Tuning a nanobody against a Tyzzerella single-stranded DNA-binding protein

The starting design was a nanobody modelled against the side of a single-stranded DNA-binding protein from Tyzzerella, where a helix lies next to a strand and the loop that follows it. The structures and binding effects described here all came from a prediction model, so they are informed guesses rather than measurements.

Target sequence: MNKSIFSGRLTANPEIKYSQGVEPIAILNFALAVERKYKKEEEPNVDFVNFVAFGKIAEFISKYCTKGKKIGIIGYLKNKTWKDENNKTKTFTEFIVEEVELLDKKENTENESKGITDEETI

Starting nanobody: EVQLVESGGGLVQPGGSLRLSCVGSGRYGGAYRMGWYRQAPGQEPEFLARIYLFGNTDYADSVKGRFTISRDLAKSTVYLQMDYLKPEDTAVYYCNALSRLFKSEAWGQGTQVTVSS

A model of the two together, with the target as the first chain:
Amino acid sequence: MNKSIFSGRLTANPEIKYSQGVEPIAILNFALAVERKYKKEEEPNVDFVNFVAFGKIAEFISKYCTKGKKIGIIGYLKNKTWKDENNKTKTFTEFIVEEVELLDKKENTENESKGITDEETI
Amino acid sequence: EVQLVESGGGLVQPGGSLRLSCVGSGRYGGAYRMGWYRQAPGQEPEFLARIYLFGNTDYADSVKGRFTISRDLAKSTVYLQMDYLKPEDTAVYYCNALSRLFKSEAWGQGTQVTVSS
Repeated sequence: MNKSIFSGRLTANPEIKYSQGVEPIAILNFALAVERKYKKEEEPNVDFVNFVAFGKIAEFISKYCTKGKKIGIIGYLKNKTWKDENNKTKTFTEFIVEEVELLDKKENTENESKGITDEETI
Repeated sequence: EVQLVESGGGLVQPGGSLRLSCVGSGRYGGAYRMGWYRQAPGQEPEFLARIYLFGNTDYADSVKGRFTISRDLAKSTVYLQMDYLKPEDTAVYYCNALSRLFKSEAWGQGTQVTVSS
């Protein structure tokens, strides 16, 4: 079984791109800052995890997410392995996004109450 | 706490319209699927409509053409527009959300809709 579940905040605004060819596919490379469950002194509280999304999922994330947005990801690990110039094995770890959910920050209560209350609808 | 809050129910005359709202918590406001069910006294619960995160929808045949589900992801809110209401639409209406991330389902407390002369 190869299944991974993460939640975290985008480290940058999405920069979507498209594959070459007659039927281009949306591609989004992005990272999440994932909070560590157990915080230790003198260690970082977050880990940065790299993801790749394709197609409709890539377009959705690019449309609805910006830097700092909290999202949930279900996906799987896909390593890339190659030999460098010194014939040494190199591995790049990435997670392929299969599903996304938006995990909202609590932002609306105070701002909307002040604005909406003053402008009460008729 | 409360994870889904319905509003917009009330008393309306036959042929009238109502718009129900359901505000989700952060975990469910952006969930994979949200939807509406209803239950009249002594009846089995009835599925009405659902909307998925990417915007596709499903409707029960009994309400197709009269009810419209929509979703505002920025407001963490799902809506049910109900038109041409009939006395048989009288029920408690429940909001539902399914998270695949949390493998969990949430239900609101319900809002009463009464269609009567």

Residues are numbered sequentially along each chain, without an antibody numbering scheme. On the helix side, the nanobody's CDR2 residues Leu53 and Phe54 lay against the target's Phe60 and Val100, with Phe54 also reaching Lys56 and Ile57. Framework Leu73 rested on target Phe60, Tyr64 and Leu102.

Along the strand, CDR1's Gly30 made a backbone-to-backbone hydrogen bond with target Leu102, while the nanobody's Tyr32, Ser99, Arg100 and Leu101 hydrogen-bonded to target Glu101. Arg100 also formed a salt bridge with target Glu99. In the loop beyond, target Leu103 met CDR3's Leu101 and Phe102, and target Asp104 hydrogen-bonded to framework Ser76. Each round made one or more swaps in the current lead, the best design up to that point, and was compared with it.

1. With valine in place of Leu53 in CDR2, the modelled interaction got weaker. Leucine had touched both Phe60 and Val100 on the target, whereas valine reached only Phe60. Being one carbon smaller, it may have filled this hydrophobic spot less well. The starting design remained the current lead.

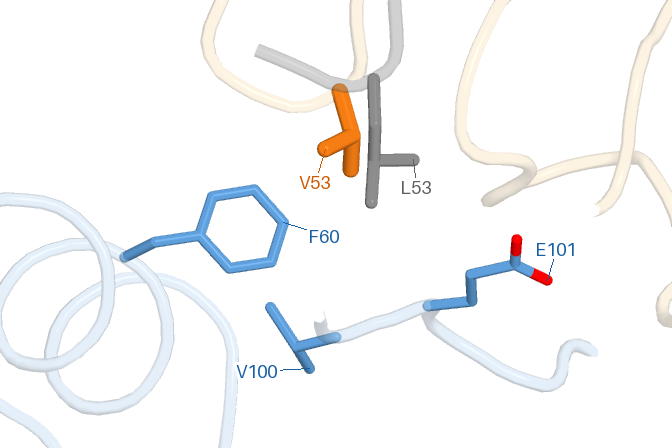
Valine in place of Leu53 near target Phe60, Val100 and Glu101, with the old side chain gray, the new one orange and the target's residues blue. These views use one predicted model apiece and draw its polar contacts as dashes; the text counts only contacts that most of the models share.

2. Isoleucine in place of Leu53 raised predicted affinity, and this design became the current lead. Like valine, isoleucine kept the target's Phe60 and lost its Val100, so the contacts alone did not explain the difference. Isoleucine retains leucine's volume in a different shape, which perhaps fitted the aromatic ring more snugly.

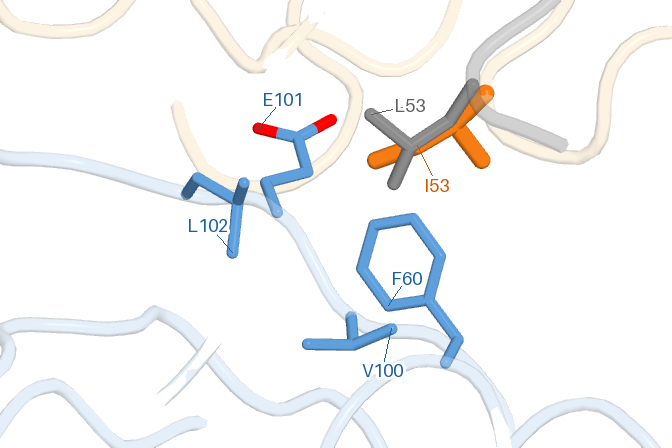
Isoleucine in place of Leu53, with target Phe60, Val100, Glu101 and Leu102.

3. Leucine in place of Gly30 in CDR1 was predicted to be highly damaging, and was dropped. The backbone hydrogen bond to target Leu102 survived, the new side chain settled against target Phe60 and Leu102, and the nanobody's Gly26 gained a backbone bond to target Asp104. These additions gave no reason for the loss. Glycine can adopt backbone angles that other residues find costly, and the loop may have needed that freedom.

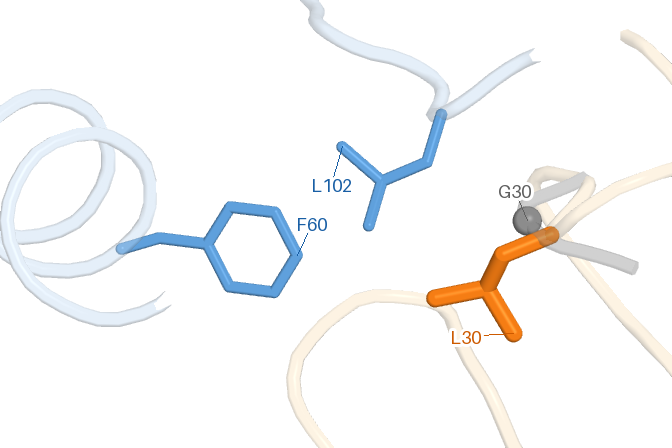
Leucine in place of Gly30, beside target Phe60 and Leu102.

4. This round put arginine in place of Gly30 and asparagine in place of CDR3's Arg100. Predicted affinity fell steeply, and the current lead stayed. The model could no longer position the nanobody reliably, leaving no new contacts to interpret. The pair had removed both the glycine bonded to target Leu102 and the positive charge facing target Glu99, and this round could not separate the two.

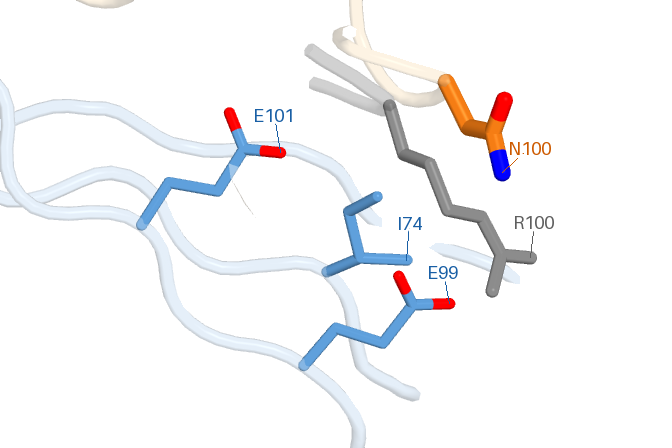
Asparagine in place of Arg100, laid onto the earlier pose near target Ile74, Glu99 and Glu101.

5. With glutamate in place of Gly26 and arginine in place of Gly30, the modelled interface deteriorated badly, and neither swap was kept. Gly26 had only grazed the target's Leu103, while Gly30 had bonded directly to the strand. The variant had no dependable docking position. Arginine at 30 was a suspect again, although losing either CDR1 glycine could have constrained the loop.

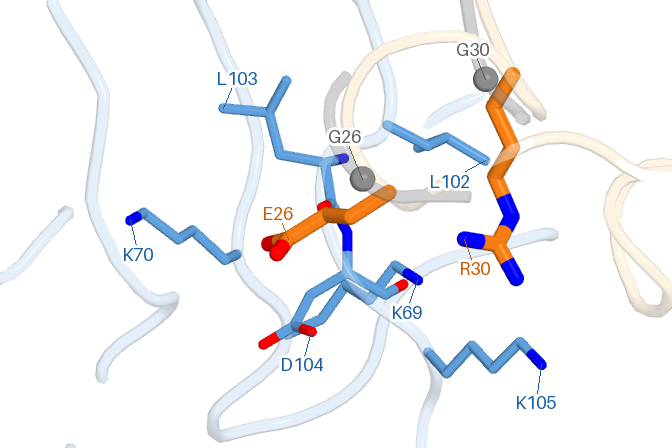
Glutamate in place of Gly26 and arginine in place of Gly30, laid onto the earlier pose near target Lys69, Lys70 and Leu102 through Lys105.

6. Leucine in place of Phe102 in CDR3 was expected to reduce affinity, so phenylalanine stayed. Its ring had rested on the target's Leu103, but leucine lost that contact and merely brushed Ile122 at the end of the target chain. Hydrophobic character alone was apparently insufficient, and the ring's reach or broad face probably mattered.

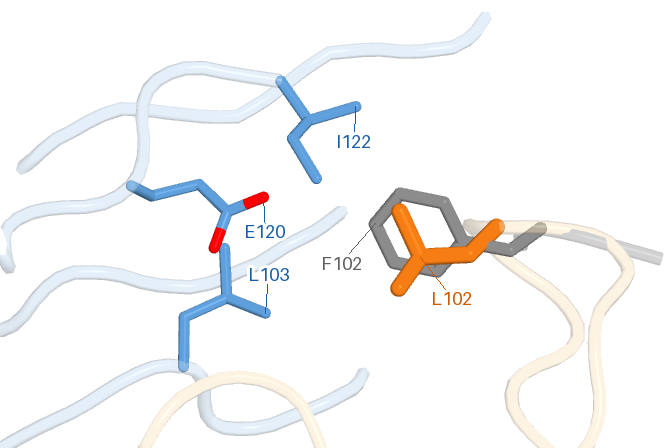
Leucine in place of Phe102, with target Leu103, Glu120 and Ile122.

7. Tyrosine in place of Gly30 made the modelled interaction much weaker and was set aside. Where glycine had held a backbone bond to target Leu102, the tyrosine variant gave no trustworthy arrangement of the two proteins. Because this was a lone swap, it reinforced the evidence that position 30 itself was sensitive.

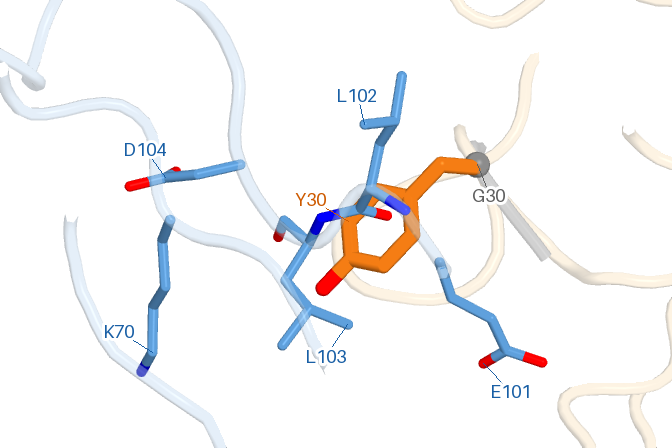
Tyrosine in place of Gly30, laid onto the earlier pose near target Lys70 and Glu101 through Asp104.

8. Phenylalanine in place of Gly30, together with valine in place of Ile53, lowered predicted affinity, and the current lead was retained. Phe30 kept the backbone bond to target Leu102 and also leaned on that residue, while Val53 still met target Phe60, but the nanobody shifted on the target. Earlier changes had raised concerns about both swaps, so neither could take the blame alone.

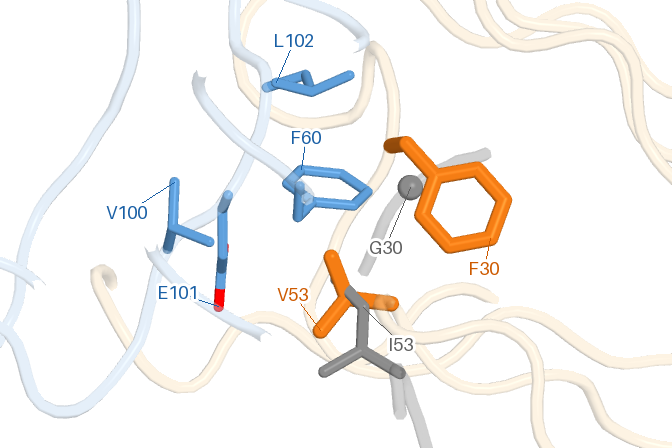
Valine in place of Ile53 and phenylalanine in place of Gly30, with target Phe60, Val100, Glu101 and Leu102.

9. Arginine in place of Ile53 and threonine in place of Arg100 were together predicted to be severely damaging, and were discarded. No reliable binding position emerged. The first swap put a charge where a hydrocarbon side chain had met the target's Phe60, and the second removed the salt-bridge partner of its Glu99. Either might have contributed.

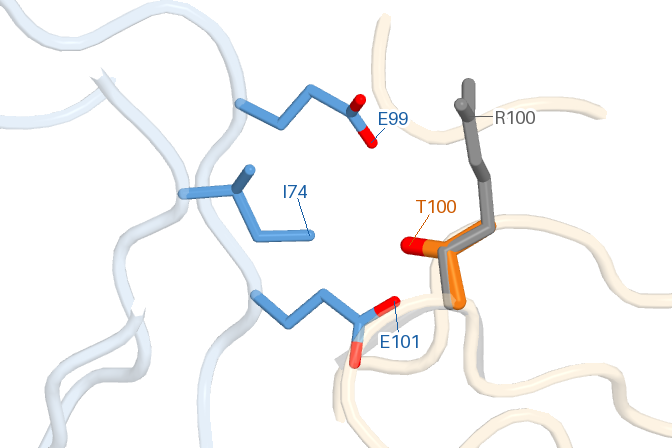
Threonine in place of Arg100, laid onto the earlier pose near target Ile74, Glu99 and Glu101.

10. With tyrosine in place of Arg27 in CDR1 and asparagine in place of Leu98 in CDR3, predicted affinity dropped sharply, leaving the current lead unchanged. The model was unsure where this variant docked. Arg27 had only skimmed target Leu103, and Leu98 target Glu101, so direct contacts explained little. One or both may have helped to hold the nanobody's own loops in shape.

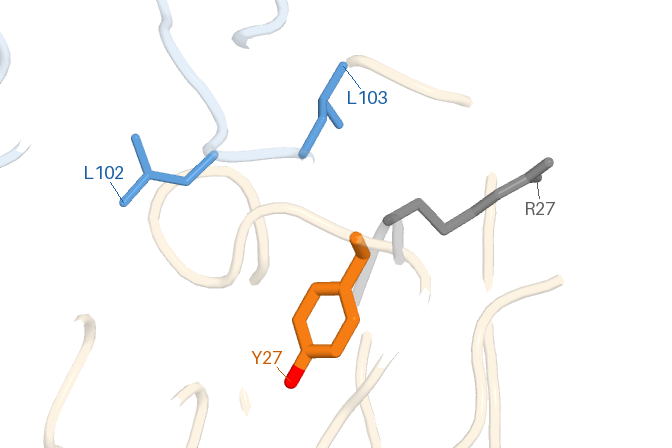
Tyrosine in place of Arg27, laid onto the earlier pose near target Leu102 and Leu103.

11. Serine in place of Gly30 was expected to reduce affinity greatly, and glycine was kept. The placement of the nanobody became uncertain, and with it the backbone bond to target Leu102. Serine is small, so bulk alone was an unlikely explanation for the losses at this position. A need for glycine's backbone freedom fitted the whole series better.

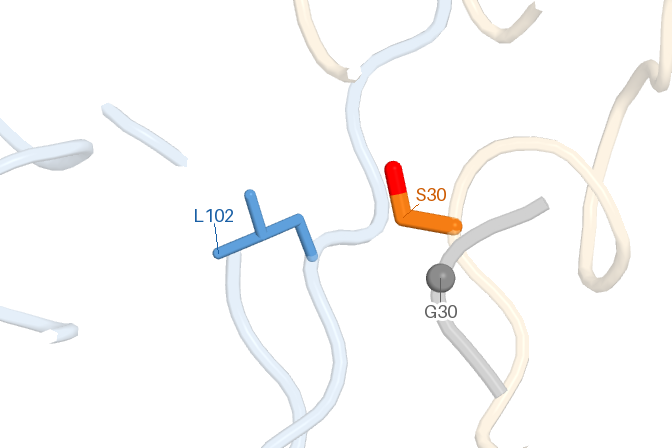
Serine in place of Gly30, next to target Leu102.

12. Valine in place of Leu98 and asparagine in place of Arg100 were predicted to be tolerated, with too little change to displace the current lead. Asn100 traded the salt bridge to target Glu99 for a hydrogen bond and kept its backbone bond to target Glu101. Val98, like leucine, hardly met Glu101, while the nanobody's Tyr32 now pressed against it. The salt bridge therefore looked dispensable in this setting, pointing to Arg30 as the likelier problem in round 4.

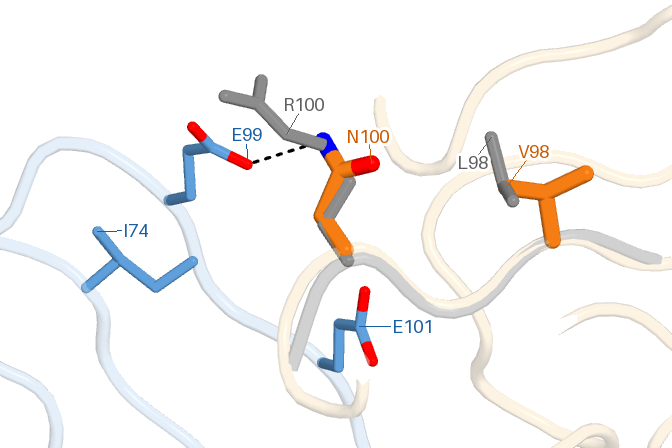
Asparagine in place of Arg100 and valine in place of Leu98, with the old nanobody laid onto the new pose near target Ile74, Glu99 and Glu101.

13. With threonine in place of Gly29 in CDR1 and leucine in place of Phe54 in CDR2, the modelled interface improved, and both swaps joined Ile53 in the current lead. Gly29 had made no consistent contact, but Thr29 lay along the target's Leu103, Asp104 and Lys105. Leu54 kept target Ile57 and Phe60 while giving up Lys56 and Val100. The nanobody's Ser76 also came to rest on target Lys105, and its Tyr32 exchanged a backbone bond to target Glu101 for close packing. Wider coverage of the target loop was a plausible benefit, but neither swap was tested alone.

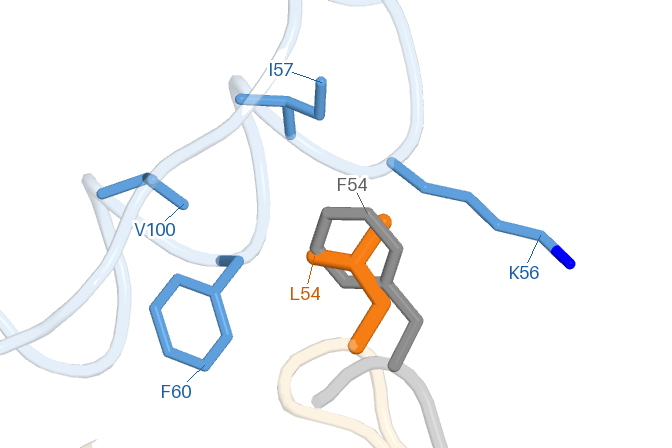
Leucine in place of Phe54, with target Lys56, Ile57, Phe60 and Val100.

14. Arginine in place of Gly30, combined with lysine in place of Arg100, made the modelled interaction far weaker, and the pair was dropped. Lys100 preserved arginine's contacts with target Glu99 and Glu101. Arg30 touched target Leu102 and bonded to the backbone of target Asp104 and Lys105, but glycine's backbone pairing with Leu102 was gone. As the nanobody shifted, its Thr29 left target Leu103 and Asp104, and its Leu73 left target Leu102. Position 30 again seemed the more probable cause.

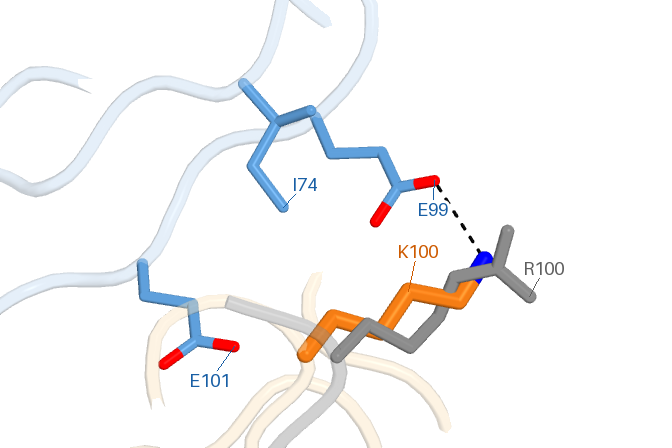
Lysine in place of Arg100, facing target Ile74, Glu99 and Glu101.

15. Phenylalanine in place of Tyr32 in CDR1 left predicted affinity about the same, so the current lead kept tyrosine. Either ring lay against the target's Glu101, and Phe32 added a backbone hydrogen bond to it without a clear benefit. The tyrosine hydroxyl appeared to contribute little.

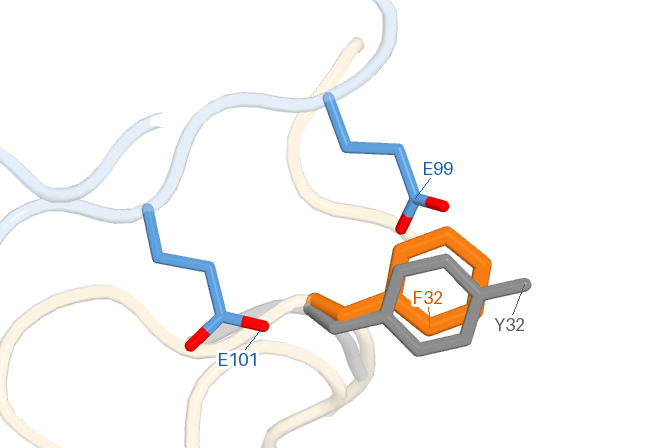
Phenylalanine in place of Tyr32, near target Glu99 and Glu101.

16. When phenylalanine went in place of Ile53, the modelled interface deteriorated, and isoleucine was retained. The ring met the target's Glu99 instead of its Phe60, exchanging a hydrophobic neighbor for a charged one. The nanobody's Leu54 gained contact with target Lys56, but its Tyr32 no longer rested on target Glu101. Phenylalanine may have been too large for a space that valine underfilled.

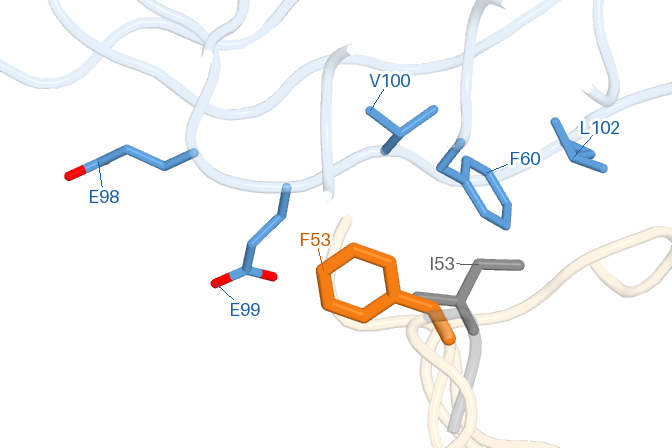
Phenylalanine in place of Ile53, with target Phe60, Glu98, Glu99, Val100 and Leu102.

The best design overall came from round 13. It carried threonine in place of Gly29, isoleucine in place of Leu53 and leucine in place of Phe54. Its interface was predicted with confidence, and its modelled interaction was much stronger than that of the starting design.

Final nanobody: EVQLVESGGGLVQPGGSLRLSCVGSGRYTGAYRMGWYRQAPGQEPEFLARIYILGNTDYADSVKGRFTISRDLAKSTVYLQMDYLKPEDTAVYYCNALSRLFKSEAWGQGTQVTVSS

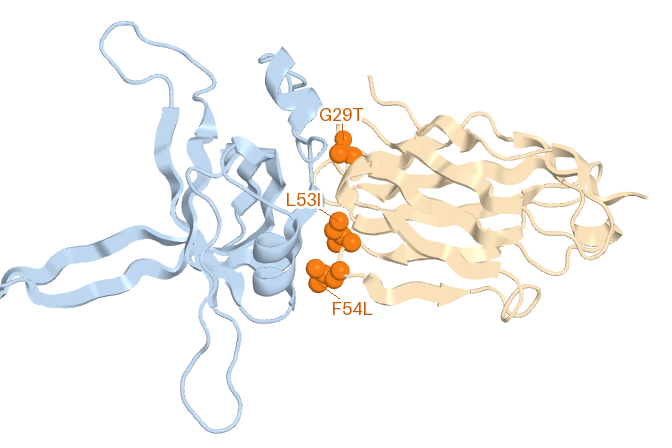
The final complex, with the target pale blue, the nanobody pale orange and the side chains that differ from the start as orange spheres.

Against this target, the predictions favored backbone pairing along the strand, with hydrophobic contacts on either side. The clearest preference was for glycine at nanobody position 30, bonded to target Leu102. Target Glu101 was held by the nanobody's Ser99, the backbone of positions 100 and 101, and a ring at 32, either tyrosine or phenylalanine. Position 100 faced target Glu99 with arginine, although asparagine was tolerated alongside valine at 98.

Around the target's Phe60, the predictions favored medium-sized aliphatic side chains on the nanobody: isoleucine at 53, supported by leucine at 54 and the unchanged Leu73. Target Leu103 was best covered with phenylalanine at nanobody position 102, next to Leu101 and with Thr29 extending along the target loop, bearing in mind that Thr29 and Leu54 were only assessed together. The swaps to avoid, on these predictions, were valine or phenylalanine at 53, leucine at 102 and, above all, replacements for Gly30, even those that appeared to add contacts.